Varying an antibody Fv against a Sel1 repeat protein

The surface we are looking at was a helical patch in the N-terminal part of a Sel1 repeat family protein from Pseudomonadota, where glutamates lay beside aliphatic side chains. An antibody Fv covered it. Every structure and outcome here was computed, and none has been tested at the bench.

The target, possibly one domain of a longer protein: MSLVSDTESENNEIKKAIDIVSQAFSDKDYGTALTLLKPLADLGIGEALGMLGLAYKTGSGVEPDGIKAVELLQKAVELGDVLAARNLALLYQFGMSNVEQNSEASKKYHQIAQKMGAKYGEFD

The starting Fv: VH: QVQLVESGGGVVQPGRSLRLSCAASGFYFQLYNMHWIRQSPGKGLEWVAIISFDGDSTYYADSVKGRFTISRDNSKNTLYLQMNSLRAEDTAVYYCAKDLGIFSIESHAMDVWGQGTTVTVSS VL: DIQMTQSPSTLSTSVGDRVTITCRASQSISNALAWYQQKPGKAPKLLIYKASSLQSGVPSRFSGSGSGTEFTLTISSLQPDDFATYYCQQGLLPPTFGQGTKLEIK

Computed backbone of the complex, before any changes:
């Protein structure tokens, strides 16, 4: 039984799915993007949770909801999504109708995003 | 490895029902549209139905509309075909097949097929 | 529905021959065409998708060409494993198949 071969195929499968969802968001086809995103979020894919959280932060295809955005973005950060940490920093920097502005939380997530970003080729 | 296994075929009288199942493994089932295709000596390969990756959209060949229902359970990695009011012309080997494309938004091609299950409708 | 017509229906040929099978659509399908190989007692196997893209694991002696309404499957040098029935399929909704081309030993 070759677990390495199955894992590599499954990783490529997820990468292709994320690329398709990203293209739908880029095309501003939010209905399609959110529909395709749901099975990936159900699988617990960090990038997918981050995209879903961003959609609730910006109201892209859904009504804006800061509480849902924070929940989804936090899960994505726990799964290593750097962009989710940046979006949480922005969310707390300005607040939303149902999430108070919070400069300390904003700085915290900015620092988390910097630490995560440094893993991708910085030697600081 | 990617695998599809059909079951539920058999011999039934006209007017009866059968339910086919297709067990999927080795891929993320919920990312792909799925198909049923049948094959008979008289008609060759005939596409029967498609269901979207999330189960929300279905489409049927005219020959089976109103009699057959395609469904899926993504938590069980299983595809179904409920076949009601069966006719002699429904006699065929039934295959489930995975659409090649993730989410399959464009053209359809089937890259993985099951071994097939035989349905015989006869007096 | 879009009708798919294959020719020839049966082709007698020998190992080493170049084989050409033609498929015609009743209206334009752009490049939405797939080719399948089927051996007795087995499910169809995908060879070519999008008219000319070779499926993973399929030998390079298989190739596809065409667009619009006319499509061709070519086997450059026939091998013993290639005697089978071949089907084209248009990939628009509802998908439809050609009647098949049986490739037999001469």
């Amino acid at each position: 039984m070759s677990l390495v071969s199955d894992t590599e195929s499954e990783n490529n499968e997820i990468k292709k799915a994320i690329d398709i969802v990203s293209q739908a968001f880029s095309d501003k086809d939010y209905g399609t993007a959110l529909t395709l995103l749901k099975p990936l979020a159900d699988l617990g894919i960090g990038e997918a949770l981050g995209m879903l959280g961003l959609a609730y932060k910006t109201g892209s295809g859904v009504e804006p909801d800061g509480i849902k955005a924070v929940e989804l973005l936090q899960k994505a950060v726990e799964l290593g999504d750097v962009l989710a940490a940046r979006n949480l920093a922005l969310l707390y920097q300005f607040g939303m109708s149902n999430v108070e502005q919070n400069s300390e939380a904003s700085k915290k997530y900015h620092q988390i995003a910097q630490k995560m970003g440094a893993k991708y080729g910085e030697f600081d | 490895q990617v695998q599809l296994v059909e079951s539920g075929g058999g011999v039934v009288q006209p007017g009866r029902s059968l339910r086919l199942s297709c067990a999927a493994s080795g891929f993320y089932f919920q990312l792909y549209n799925m198909h049923w295709i049948r094959q008979s000596p008289g008609k060759g390969l005939e596409w029967v139905a498609i269901i979207s990756f999330d189960g929300d959209s279905t489409y049927y060949a005219d020959s089976v509309k109103g009699r057959f229902t395609i469904s899926r359970d993504n938590s069980k990695n299983t595809l179904y075909l409920q076949m009601n009011s069966l006719r002699a012309e429904d006699t065929a080997v039934y295959y489930c097949a995975k659409d090649l494309g993730i989410f399959s938004i464009e053209s359809h091609a089937m890259d993985v097929w099951g071994q097939g299950t035989t349905v015989t409708v006869s007096s | 529905d879009i009708q798919m017509t294959q020719s020839p229906s049966t082709l007698s040929t020998s190992v080493g021959d170049r084989v050409t099978i033609t498929c015609r659509a009743s209206q334009s399908i752009s490049n939405a065409l797939a080719w399948y190989q089927q051996k007795p007692g087995k499910a169809p196997k995908l060879l070519i998708y999008k008219a000319s893209s070779l499926q993973s694991g399929v030998p390079s002696r298989f190739s596809g060409s065409g667009s619009g309404t006319e499509f061709t499957l070519t086997i450059s040098s026939l091998q013993p494993d290639d005697f089978a029935t071949y089907y084209c399929q248009q990939g628009l909704l509802p998908p439809t198949f050609g009647q098949g081309t049986k490739l037999e030993i001469k």

HC and LC denote the heavy and light chains, numbered sequentially rather than by an antibody scheme. The starting interface came from the HC, chiefly its three CDR loops. Each variant was built on, and compared with, the best design so far, which I call the parent.

Variant 1. We begin with HC Y28F/I102A. HC Y28, in CDR-H1, lay against target E10, E13, I14 and L43, with a backbone hydrogen bond to E13. HC I102, in CDR-H3, met target E13, K16, A17 and I20. The variant was predicted to be the weaker binder, and the parent stayed. No reliable pose emerged, so we have no new contacts to read. Alanine may have been too small to cover its patch, but the missing hydroxyl at HC 28 could also have mattered.

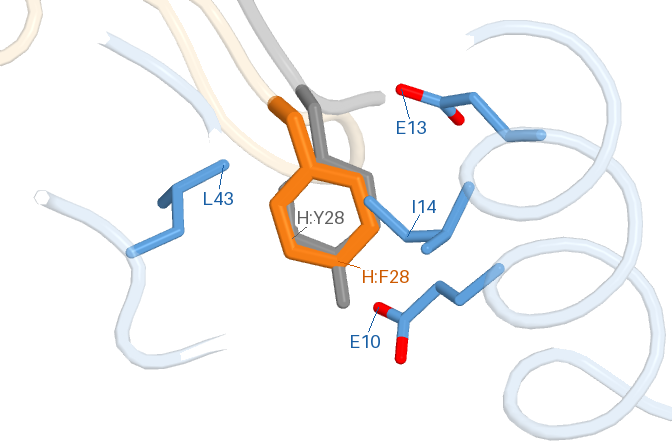
HC Y28F beside target E10, E13, I14 and L43, with the old side chain gray, the new one orange and target residues blue. The close-ups each come from a single predicted structure, whose polar contacts are dashed; some don't hold up in repeat predictions, and the text doesn't count them.

Variant 2. Next came HC Q30S/I102V. HC Q30, in CDR-H1, rested on target P39 and L43, and HC I102 spanned target E13, K16, A17 and I20. Predicted binding rose, and this became the parent. HC S30 only grazed target P39 and L43, HC V102 sat on target A17, and a backbone hydrogen bond from framework HC Q1 to target D6 disappeared. These thinner contacts did not explain the gain, and neither mutation could be credited alone.

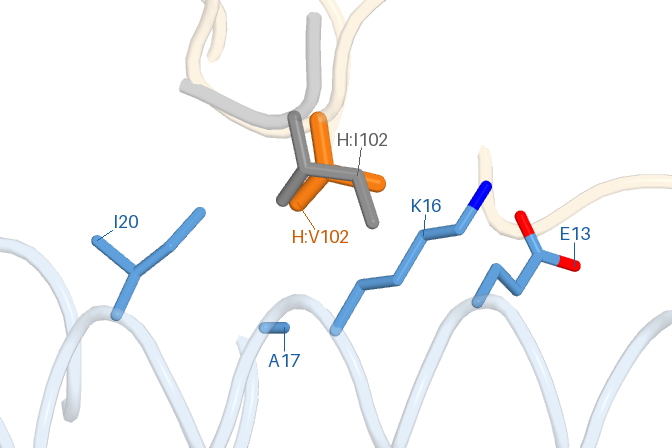
HC I102V with target E13, K16, A17 and I20.

Variant 3. In HC Y28D/V102I, the tyrosine had been lying along target E10, E13, I14 and L43, and the valine on target A17. The modelled interaction was strongly disfavoured, and both mutations were dropped. The Fv could not be placed with confidence. Isoleucine at HC 102 had been compatible with the starting pose, so aspartate was the likelier culprit: it would have brought a negative charge next to two target glutamates.

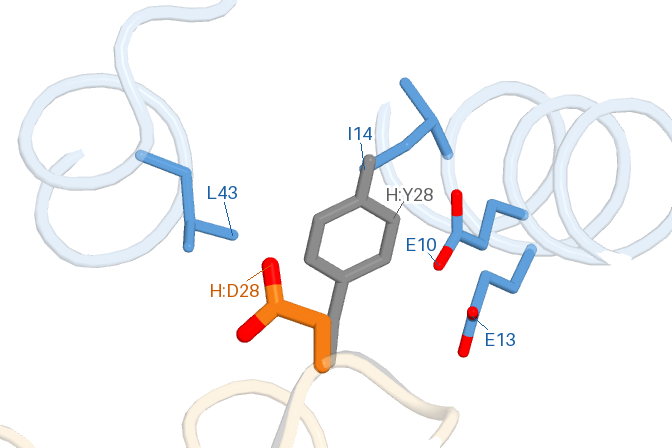
HC Y28D laid onto the parent's pose, with target E10, E13, I14 and L43.

Variant 4. Now take HC S30G/F53I. HC S30 brushed target P39 and L43, while HC F53, in CDR-H2, pressed against target L36 and P39. With these mutations in place, the target was predicted to be engaged far less well than by the parent, which we kept. The pose was uncertain. A branched isoleucine may not have replaced a flat ring against proline and leucine, and glycine may have loosened CDR-H1.

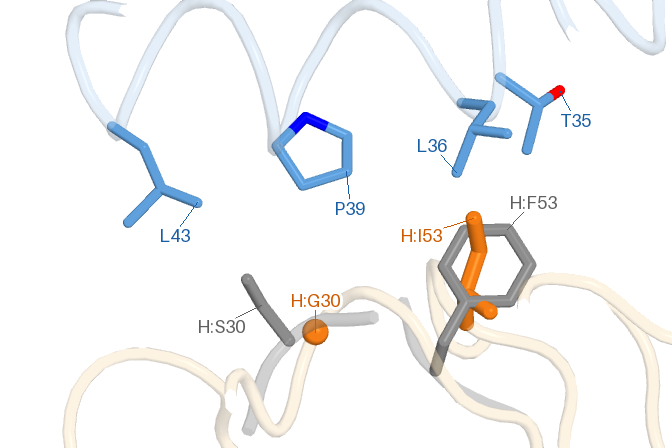
HC S30G/F53I with target T35, L36, P39 and L43.

Variant 5. HC F27H/S30F changed two lightly engaged CDR-H1 residues: HC F27 skimmed target E13, and HC S30 skimmed target P39 and L43. Affinity was estimated to be far below the parent's, and neither mutation was retained. There was no trustworthy pose. Phenylalanine at HC 27 often supports this loop from within, so histidine may have disturbed its shape, though the new ring at HC 30 could not be cleared of blame.

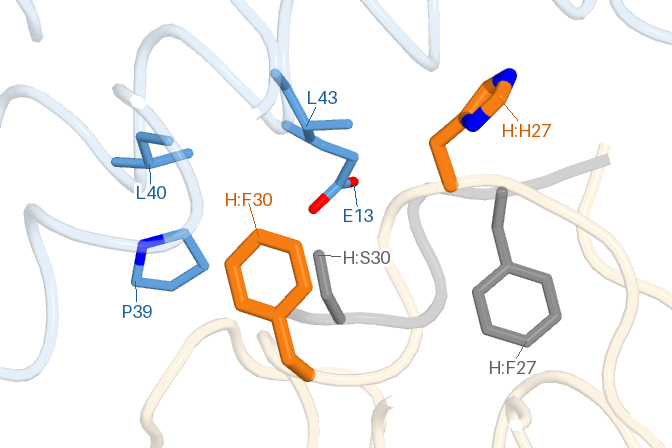
HC F27H/S30F with target E13, P39, L40 and L43.

Variant 6. HC Y28V/S30Y replaced the tyrosine covering target E10, E13, I14 and L43 and the serine at the fringe of target P39 and L43. The computation gave tighter binding, and we had a new parent. HC V28 met target E10 and E13, with a backbone hydrogen bond to E13. HC Y30 lay against target P39, D42 and L43 and hydrogen-bonded to D42. Nearby, HC L31 gained target E13 and A17 while leaving P39, and HC V102 reached target I20. Tyrosine plausibly suited HC 30 because it offered both a ring for the nonpolar residues and a hydroxyl for the aspartate. The smaller HC 28 may also have let the loop settle, and the two effects could not be separated.

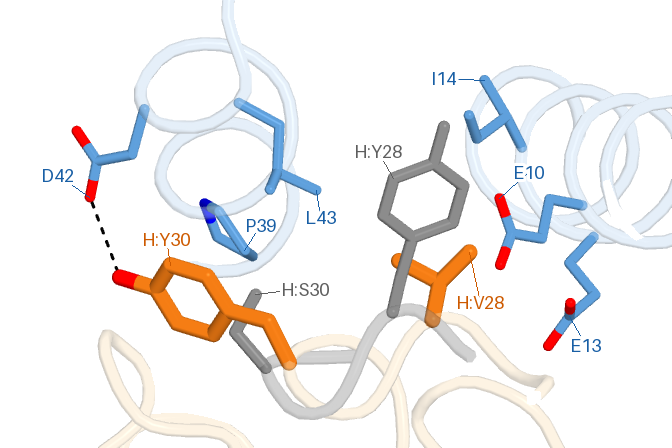
HC Y28V/S30Y with target E10, E13, I14, P39, D42 and L43.

Variant 7. From that parent came HC Y32T/F53P. HC Y32, in CDR-H1, leaned on target E13 and hydrogen-bonded to it, and HC F53 covered target L36 and P39. This was by far the weaker predicted binder, so it was set aside. No dependable pose was found. Threonine was probably too short to reach the glutamate, while proline removed the aromatic ring and could have distorted CDR-H2.

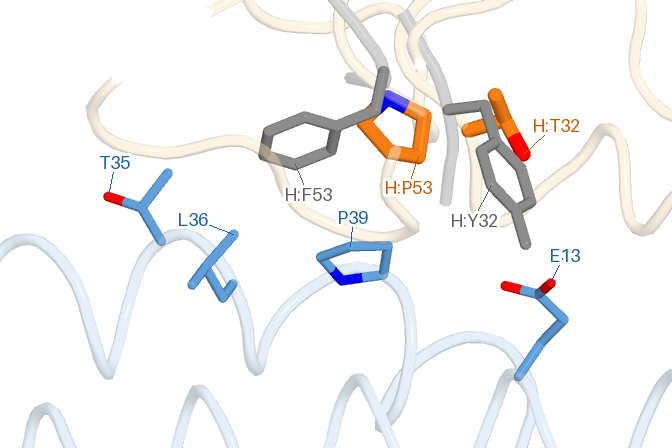
HC Y32T/F53P with target E13, T35, L36 and P39.

Variant 8. HC V28W/Y32F altered the valine that met target E10 and E13 and the tyrosine that hydrogen-bonded to target E13. Modelled binding dropped sharply, and the parent stood. The placement was unreliable, but chemistry offers two suspects. Phenylalanine had no hydroxyl to give the glutamate, and tryptophan may have been too bulky, especially with a tyrosine now at HC 30.

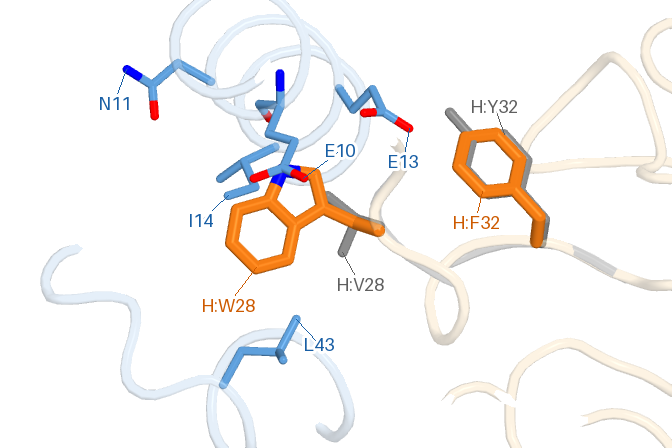
HC V28W/Y32F laid onto the parent's pose, with target E10, N11, E13, I14 and L43.

Variant 9. We turn to HC D54G/F103S. HC D54, in CDR-H2, made only glancing contact with target T35, whereas HC F103, in CDR-H3, lay across target A17, I20, L36 and P39. The interaction was predicted to be heavily disfavoured, and we carried neither mutation forward. The model settled on no credible pose. A small polar serine would have left that hydrophobic patch uncovered, which seems the likelier cause, although glycine was not tested alone.

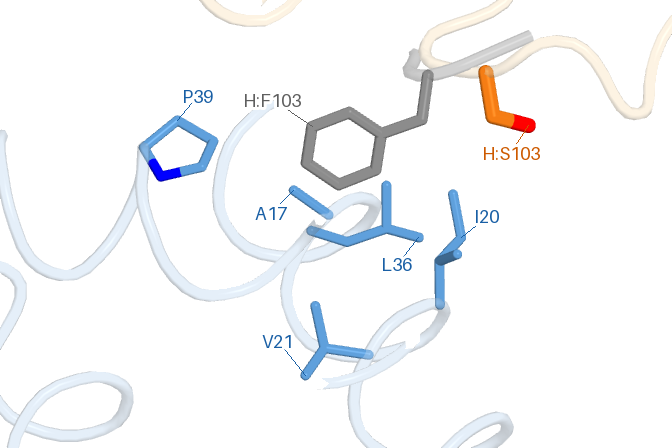
HC F103S laid onto the parent's pose, with target A17, I20, V21, L36 and P39.

Variant 10. In HC F27T/V28K, the phenylalanine had grazed target E10 and E13, and the valine had sat against both, its backbone bonded to E13. In the model, the target was engaged much more poorly than by the parent, which remained. You might have expected lysine to suit the glutamates, but no convincing pose appeared. Losing the ring at HC 27 may again have unsettled the loop, or lysine may have fitted poorly near target I14.

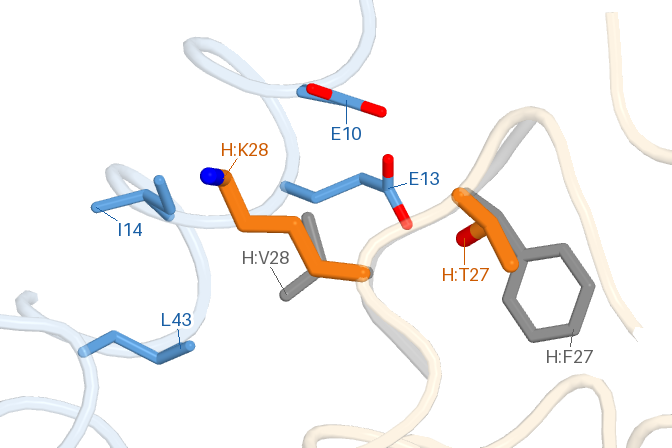
HC F27T/V28K laid onto the parent's pose, with target E10, E13, I14 and L43.

Variant 11. HC Y32R/D54N exchanged the tyrosine hydrogen-bonded to target E13 and the aspartate at the edge of target T35. Estimated affinity was higher than the parent's, and both mutations were carried forward. HC R32 formed a salt bridge with target E13, HC N54 still only brushed target T35, and HC L31 regained target P39. Arginine, like tyrosine, could reach the glutamate and donate a hydrogen bond, and it added an opposite charge. That seems the likeliest explanation, though removing the negative charge at HC 54 may also have helped near this acidic surface.

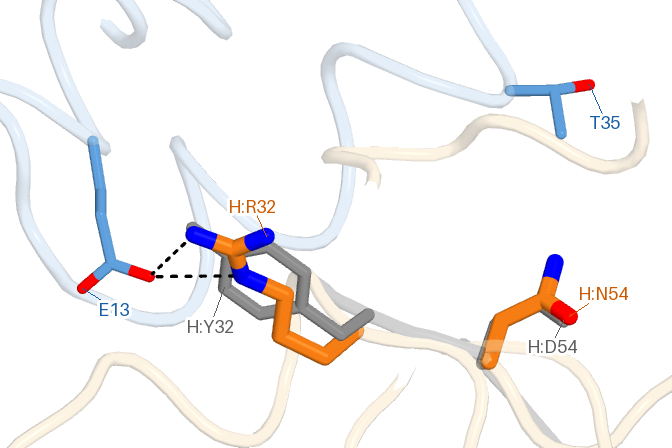
HC Y32R/D54N with target E13 and T35.

Variant 12. Consider HC G26R/L31V, both in CDR-H1. HC G26 lay just within reach of target E10, and HC L31 nestled among target E13, I14, A17, P39 and L40. Computed binding was much weaker, and the parent was unchanged. The pose could not be trusted. Valine may have been too short to fill the leucine's place, and the loop may have needed a backbone turn at HC 26 that glycine makes most easily.

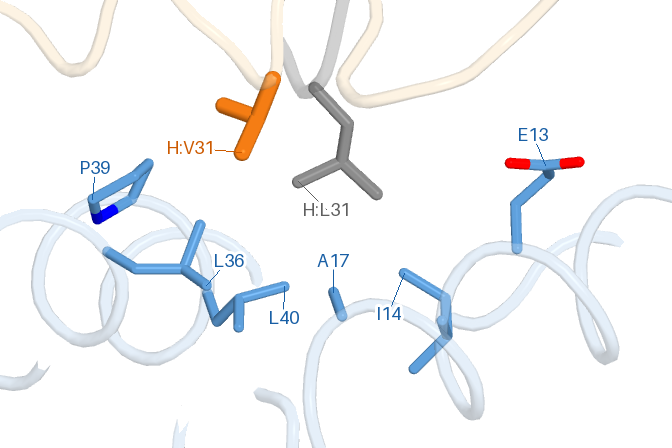
HC L31V with target E13, I14, A17, L36, P39 and L40.

Variant 13. HC Y30Q/F53Y changed the tyrosine that covered target P39, D42 and L43 and bonded to D42, along with the phenylalanine on target L36 and P39. The variant was predicted to be much the weaker binder and was discarded. It had no well-defined pose. Glutamine had been tolerated at HC 30 in the starting design, but here it gave up the ring and its hydroxyl, while the hydroxyl added at HC 53 may have crowded a nonpolar contact.

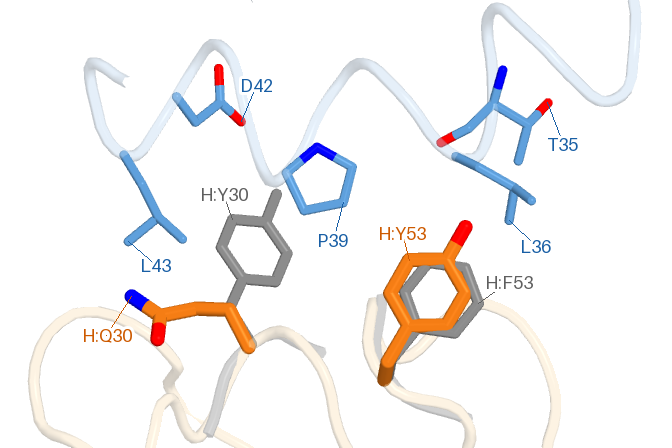
HC Y30Q/F53Y laid onto the parent's pose, with target T35, L36, P39, D42 and L43.

Variant 14. HC G26E/L31I replaced the glycine bordering target E10 and the leucine set among target E13, I14, A17, P39 and L40. Predicted binding fell steeply, and we kept the parent. The model gave no secure placement. Isoleucine matches leucine in size but, like valine, branches next to the backbone, so shape may have mattered. Both variants also removed HC G26, however, and that alone could have accounted for them.

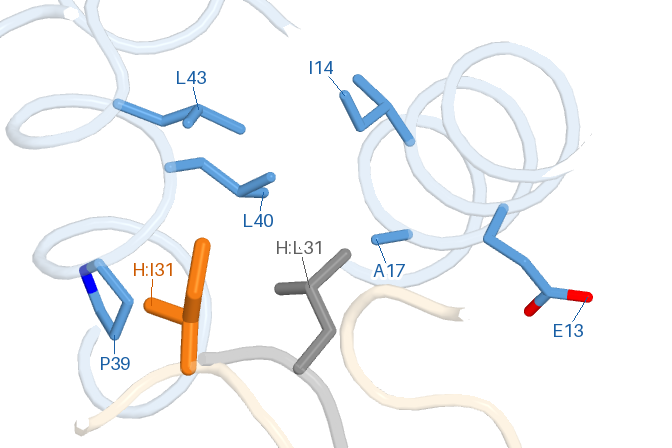
HC L31I with target E13, I14, A17, P39, L40 and L43.

The best design overall was variant 11, which differed from the start by HC Y28V/Q30Y/Y32R/D54N/I102V and left the LC unchanged. It was predicted to bind far better than the starting Fv, with moderate confidence in its interface.

Its sequence: VH: QVQLVESGGGVVQPGRSLRLSCAASGFVFYLRNMHWIRQSPGKGLEWVAIISFNGDSTYYADSVKGRFTISRDNSKNTLYLQMNSLRAEDTAVYYCAKDLGVFSIESHAMDVWGQGTTVTVSS VL: DIQMTQSPSTLSTSVGDRVTITCRASQSISNALAWYQQKPGKAPKLLIYKASSLQSGVPSRFSGSGSGTEFTLTISSLQPDDFATYYCQQGLLPPTFGQGTKLEIK

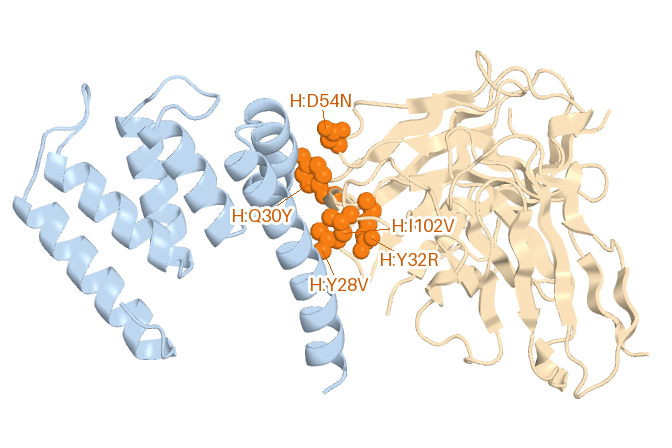
The whole final complex, with the target pale blue, the Fv pale orange and the side chains that differ from the start shown as orange spheres.

So what did this target want? The predictions favoured a hydrophobic centre: leucine at HC 31 against target I14, A17, P39 and L40, phenylalanine at HC 53 on target L36 and P39, and phenylalanine at HC 103 across target A17, I20, L36 and P39. Compact valines served at HC 28, whose backbone bonded to target E13, and at HC 102, against target K16, A17 and I20. Around that centre, they favoured partners for the acidic residues: arginine at HC 32 for target E13 and tyrosine at HC 30 for target D42.

They argued against charge or a very large ring at HC 28, against side chains at HC 32 unable to bond with the glutamate, and against replacing HC L31, F53 or F103, even with close relatives at 31 and 53. HC G26 and F27 also seemed best left alone, despite their light contact. Because every mutation came with a partner, these preferences remain inferences about each position.